The target is a DUF1488 domain-containing protein from Pseudomonadota: MQFNESHEGDYRIYVGAVESTRGDGYIAAMVVKRMQGGAIDAGVAFRDDSLACGYRWPSADEALQYAMNRARELIRKRSPALTC

The starting binder is a nanobody: EVQLVESGGGVVQPGGSLRLSCAASGFTISSYLMYWYRQAAGIERELIASISSSGSISYVKSVKGRFTISRDNSENTMYLQMNSLRAEDTGLYYCAKPKVYKRGGVYWAGSGDFYWGQGTLVTVSS

Modelled complex:
């Protein structure tokens, strides 16, 4: 099978679900880092600590679901928000 | 041991249908966020659908209305029903389970920390 390898080869995605202090759900967050070799000093290509303007998802995995989908969209589109 | 095994791929004409299966072992599939990805030749692996533990479903625009994700908890299996298949749907289809970590009120997952199956090939021939 001859497909391109892994989209993680250029970037690594980290997604987070942060419990709200008010107990009204989870805030979605993401960090996209540039991978491979010399990306040490420019490691963070994109960060958003409060996705969807601070929307609260009812569970952690819905927040993680949204964040991963959003991060994949940014990478797939080669978004100019990616700084490296 | 977490294992994911995809099946149901094959060759089909445009407009046809296939149902993919993702058999899970080592965990209860309904308790976790699960994904379907696909990878066409020359292209990055693409997220296409997801289902959360609570049953919330998401699709990317290119498959919405044509693909349906579902699961059967008694068989510990997730499905992808693919209708109205197009040539651009050709590729290797994977199911995936993120490894989720909890620390101090925060849940984390990284793209490098997924469990992947071996994939099942779907070919839509013109």
């Amino acid at each position: 099978m001859q497909f391109n390898e892994s989209h993680e080869g250029d970037y690594r995605i980290y997604v987070g679900a942060v419990e709200s202090t008010r107990g009204d759900g989870y805030i979605a967050a993401m960090v996209v880092k540039r991978m491979q070799g010399g990306a040490i000093d420019a490691g963070v290509a994109f960060r958003d600590d409060s996705l969807a303007c601070g929307y609260r998802w009812p569970s952690a995995d819905e927040a993680l679901q949204y964040a991963m989908n959003r991060a994949r969209e940014l990478i797939r589109k080669r978004s100019p928000a990616l700084t490296c | 041991e977490v294992q994911l095994v995809e099946s149901g791929g094959g060759v089909v004409q445009p407009g046809g249908s296939l149902r993919l299966s993702c058999a899970a072992s080592g965990f209860t599939i309904s308790s976790y966020l699960m994904y379907w990805y696909r990878q066409a030749a020359g292209i990055e692996r693409e997220l296409i659908a997801s289902i959360s533990s609570s049953g919330s479903i998401s699709y990317v625009k290119s498959v919405k209305g044509r693909f349906t994700i579902s699961r059967d908890n008694s068989e510990n299996t997730m499905y992808l029903q693919m209708n109205s298949l197009r040539a651009e749907d050709t590729g290797l289809y994977y199911c995936a389970k993120p490894k989720v970590y909890k620390r101090g009120g925060v849940y984390w997952a990284g793209s490098g920390d997924f469990y992947w199956g071996q994939g099942t090939l779907v070919t839509v021939s013109s």

Both chains are numbered sequentially. The site combines a target strand, R12 to E19, with a helix carrying D61, E62, L64, Q65, M68 and N69. The nanobody's CDR3 loop pairs with the strand backbone to backbone, while CDR1 and CDR2 meet the helix.

Every structure and outcome here is computed, not measured. Each nanobody mutant is compared with the template, the best design so far.

The first mutant changes L to G at position 33, S to I at 56 and W to M at 108. It is strongly disfavored by the calculation. In the template, L33 rests against the target helix, S56 hydrogen-bonds to target E62, and W108 covers target V15 and G16. The mutant cannot be placed reliably, but lost packing and a missing hydroxyl are plausible costs.

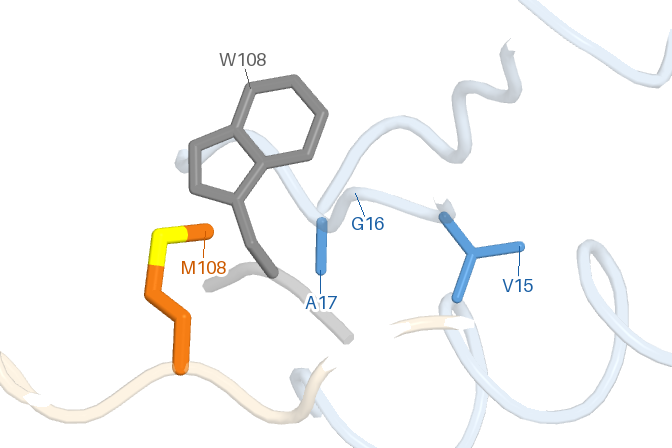
W to M at 108, overlaid on the template, with the old side chain gray, the new one orange and target V15, G16 and A17 blue. Only one of the repeated predictions is pictured each time, with dashes for its possible hydrogen bonds; the text goes by what most predictions agree on, which may be fewer bonds.

With S to N at position 58 and V to L at 106, the modelled interaction gets much weaker. Binder S58 normally hydrogen-bonds to target N69, and V106 lies against target V18. Both replacements keep the general chemistry but add bulk, which may not fit.

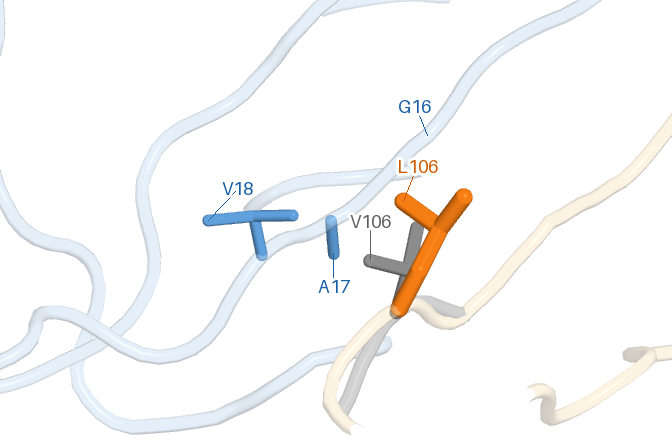
V to L at 106, beside target G16, A17 and V18.

Changing S to R at position 53 and S to K at 54 gives a mutant predicted to bind far more weakly. These CDR2 serines hydrogen-bond to target D61 and E62, respectively. Positive charges complement those acids, but a long side chain may disrupt a close serine contact.

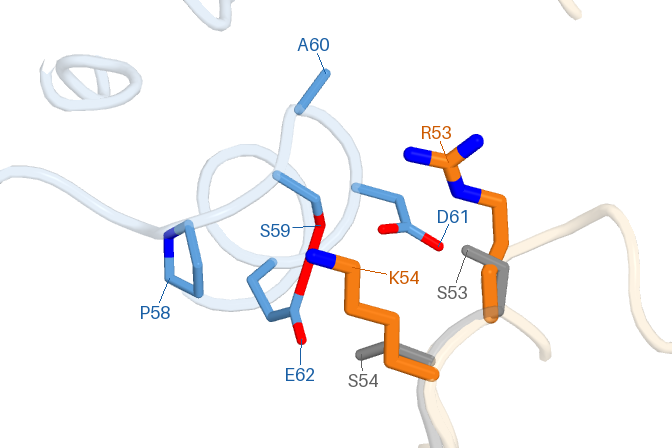
S to R at 53 and S to K at 54, overlaid near target D61 and E62.

Next come S to G at position 53 and G to N at 110, which underperform in silico. Glycine removes the hydroxyl that engages target D61, while asparagine might crowd the spot where CDR3 grazes target I13 and Y14.

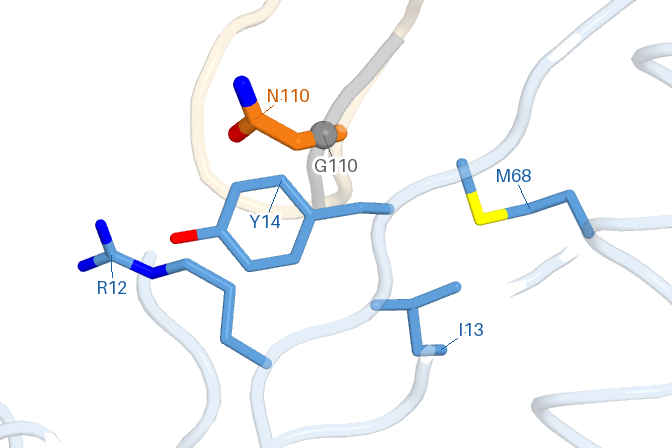
G to N at 110, near target R12, I13 and Y14.

The calculation heavily disfavors S to G at position 56 with S to F at 58. Neither replacement can supply the serines' side-chain hydrogen bonds to target E62 and N69, and a phenyl ring probably suits this polar patch poorly.

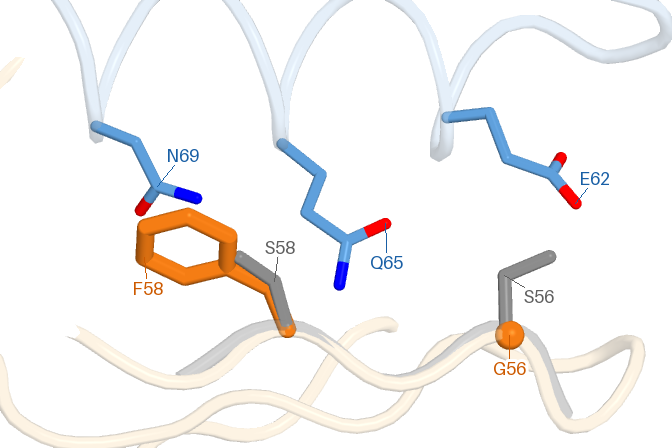
S to G at 56 and S to F at 58, overlaid near target E62, Q65 and N69.

Pairing I to T at position 51 with S to E at 56 greatly weakens the modelled interaction. Binder I51 only brushes target Q65. The likelier cause is the new glutamate, which replaces a hydrogen-bond donor with a negative charge beside target E62.

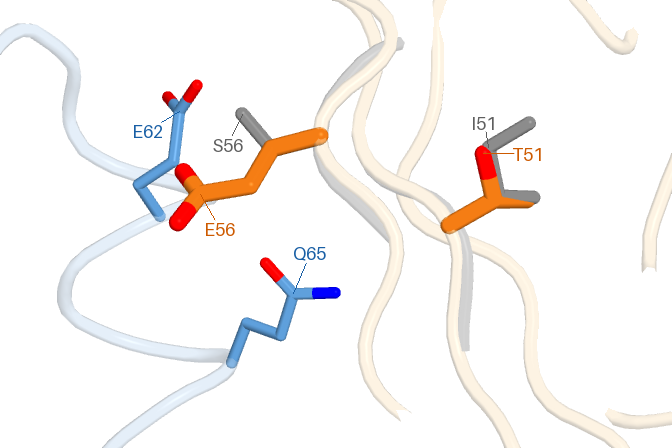
I to T at 51 and S to E at 56, overlaid near target E62 and Q65.

A mutant with A to V at position 109 and S to T at 111 is predicted to bind more weakly. The original residues pair with the backbone of target V15 and I13. Branched side chains usually suit strands, so the trouble may be limited room.

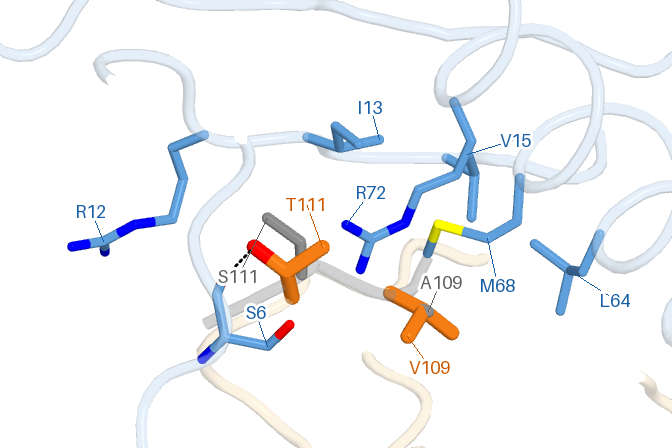
A to V at 109 and S to T at 111, among target I13, V15, L64 and M68.

Substituting S to L at position 50 and W to L at 108 underperforms badly in silico. Leucine cannot reproduce the side-chain hydrogen bond from S50 to target Q65, and it offers less surface than tryptophan to target V15 and G16. Either loss could matter.

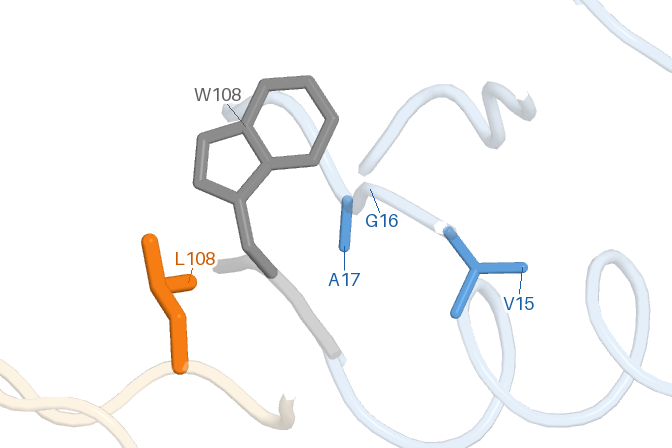
W to L at 108, overlaid near target V15, G16 and A17.

Together, S to G at position 56, G to D at 110 and S to N at 111 are disfavored by the calculation. No dependable structure emerges, but the hydroxyls that engage target E62 and the backbone of target I13 are gone, a possible explanation.

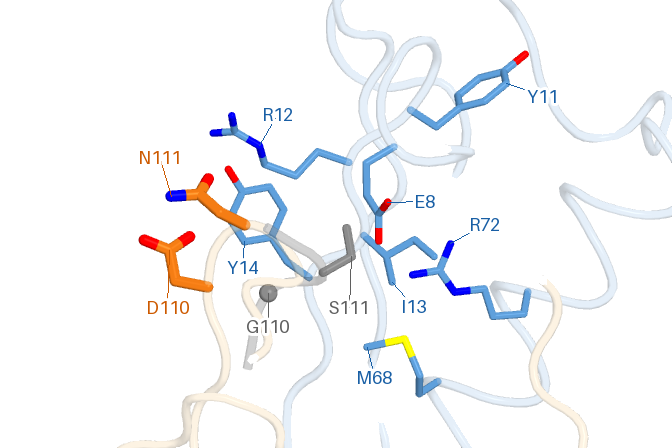
G to D at 110 and S to N at 111, overlaid near target R12, I13 and Y14.

After S to N at position 56 and A to G at 109, predicted binding is much weaker. Asparagine may not match serine's geometry at target E62, and glycine may loosen the backbone that pairs with target V15.

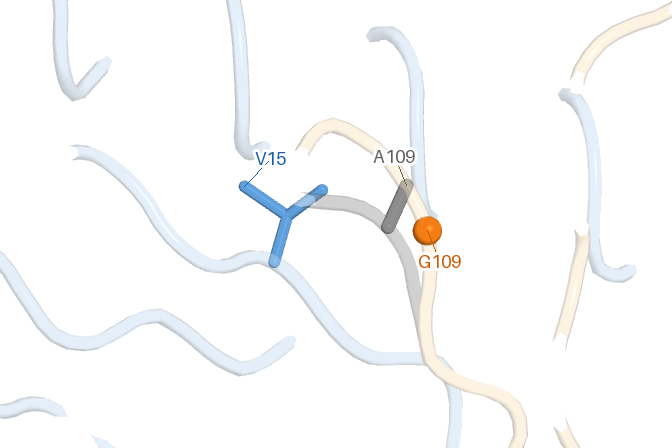
A to G at 109, beside target V15.

The next mutant carries S to R at position 54, I to M at 57 and G to A at 110. It is predicted to bind more tightly and becomes the template. Where serine offered a hydrogen bond, R54 forms a salt bridge with target E62 and also leans on target P58. A110 turns a glancing contact into packing against target Y14, while M57, like the isoleucine, only skims target Q65.

These gains presumably outweigh reduced packing between binder L47 and target N69, and between binder W108 and target V15 and G16. Since position 54 can hold a positive charge, the earlier double basic mutant may have suffered mainly at 53.

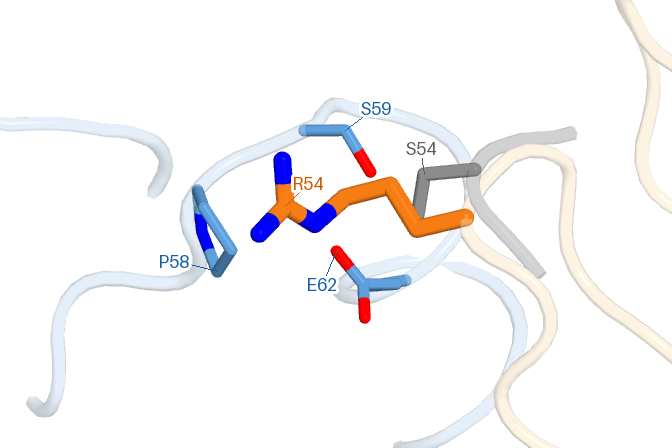
S to R at 54, beside target P58, S59 and E62.

With Y to M at position 35, R to S at 54 and Y to W at 107, the modelled interaction gets far weaker. The reversion gives up the salt bridge to target E62, and tryptophan may overfill the space Y107 occupies against target Y26 and A60. Binder Y35 has only marginal contact with target M68 in this template.

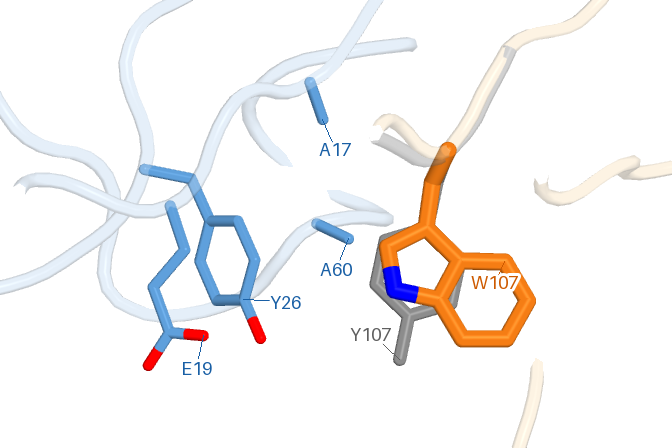
Y to W at 107, among target A17, E19, Y26 and A60.

Combining L to D at position 33 with G to Q at 112 is strongly disfavored by the calculation. L33 sits against target D61, which would probably repel an aspartate. Glutamine also adds bulk where CDR3 passes target E5 and S6.

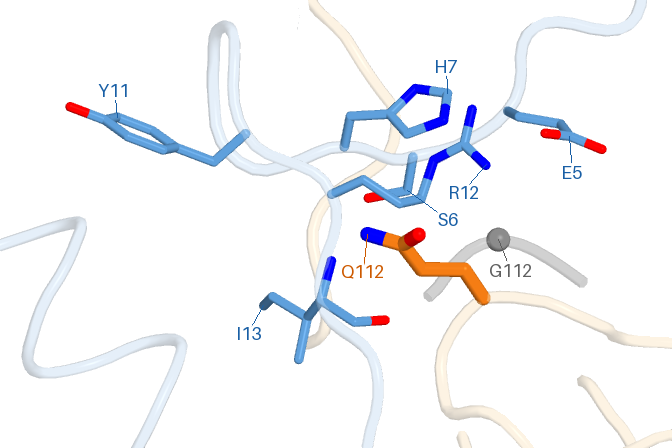
G to Q at 112, overlaid near target E5, S6 and H7.

The substitutions S to G at position 50, S to T at 52 and G to A at 112 underperform by a wide margin in silico. Position 50 loses the hydroxyl that bonds to target Q65. S52 and G112 hardly meet the target, so their contacts explain little.

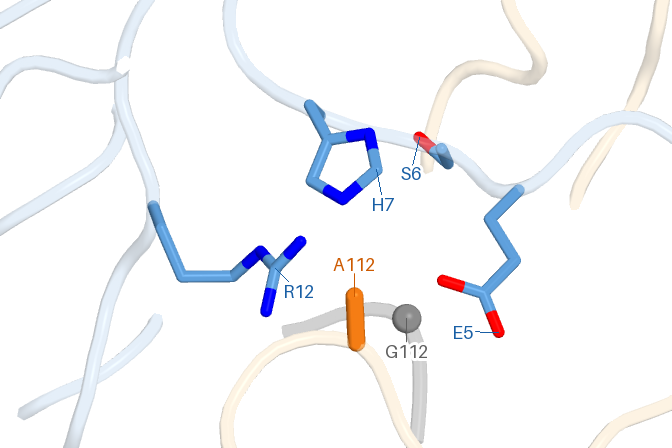
G to A at 112, overlaid near target E5, S6, H7 and R12.

For Y to V at position 32, S to G at 58 and Y to M at 107, the prediction is weaker binding. M107 keeps the backbone bond to target A17 and contact with target A60, but loses the ring's packing against target Y26. G58 drops the hydrogen bond to target N69, and position 32 stays peripheral. The losses at 58 and 107 could both contribute.

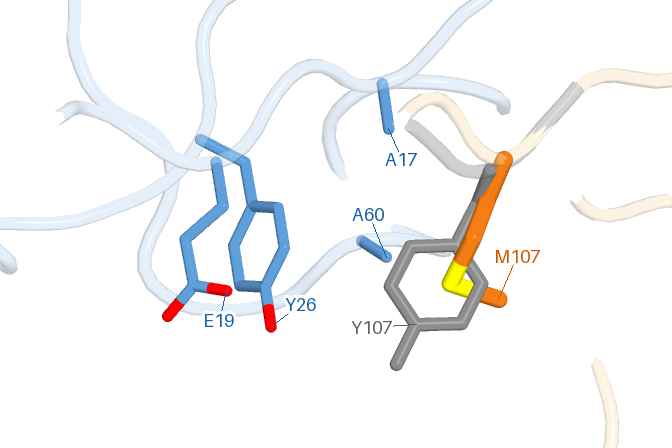
Y to M at 107, among target A17, E19, Y26 and A60.

A mutant with G to R at position 105 and W to Y at 108 outperforms the template in silico and replaces it. R105 retains the backbone pairing with target E19, adds a side-chain hydrogen bond to that residue's backbone and rests against target T21. Y108, like the tryptophan it replaces, makes only light contact. Elsewhere, binder Q39 regains contact with target F3, and S111 gains a hydrogen bond to target R12. Arginine's reach is a plausible reason, though neither substitution is tested alone.

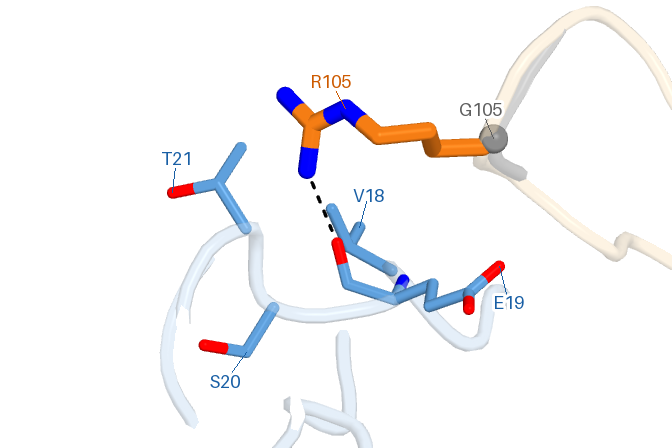
G to R at 105, beside target V18, E19, S20 and T21.

Changing L to R at position 33 and Y to R at 108 makes the modelled interaction much weaker. L33 nestles among target D61, L64 and Q65, and Y108 grazes target V15, G16 and L64. Charged groups may be costly so near hydrophobic L64, even with an acid close by.

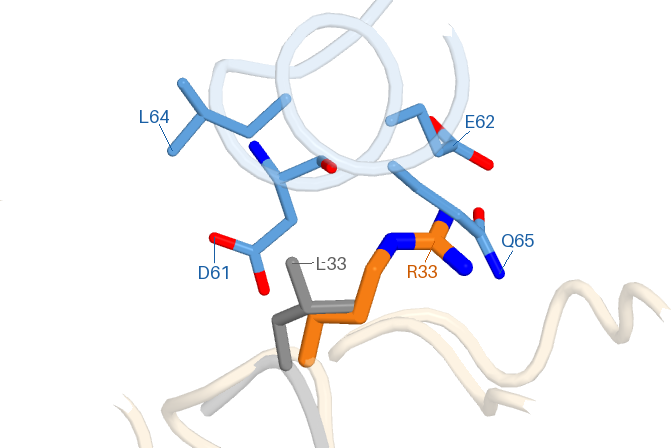
L to R at 33, overlaid near target D61, E62, L64 and Q65.

The best design overall carries S to R at position 54, I to M at 57, G to R at 105, W to Y at 108 and G to A at 110. It is predicted to bind far more tightly than the start, with moderate confidence in the modelled interface.

Its sequence is: EVQLVESGGGVVQPGGSLRLSCAASGFTISSYLMYWYRQAAGIERELIASISSRGSMSYVKSVKGRFTISRDNSENTMYLQMNSLRAEDTGLYYCAKPKVYKRGRVYYAASGDFYWGQGTLVTVSS

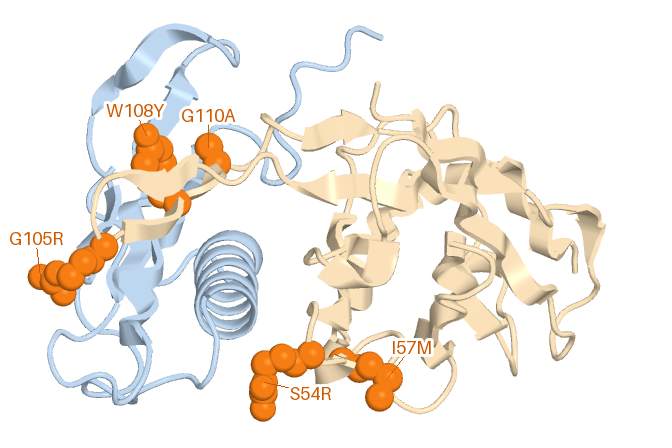
The final complex, with the target pale blue, the binder pale orange and side chains that differ from the start as orange spheres.

Along the target strand, the predictions favor a CDR3 whose positions 105, 107, 109 and 111 pair with the backbone of target E19, A17, V15 and I13. The preferred side chains are a long arginine at 105, valine at 106, tyrosine at 107 against target Y26, and the small A109, A110 and S111.

Against the helix, they favor leucine at binder position 33, hydrogen-bonding serines at 50, 53 and 56, another serine at 58, and arginine at 54 to meet target E62. Binder Y35, V100 and F114 cover the hydrophobic target residues L64 and M68.

The calculation disfavors mutants that put either charge at 33, replace those serines or Y107, or add bulk at 109, 111 or 112. Because every mutant combines substitutions, and most disfavored ones yield no reliable structure, these preferences for individual positions remain inferences.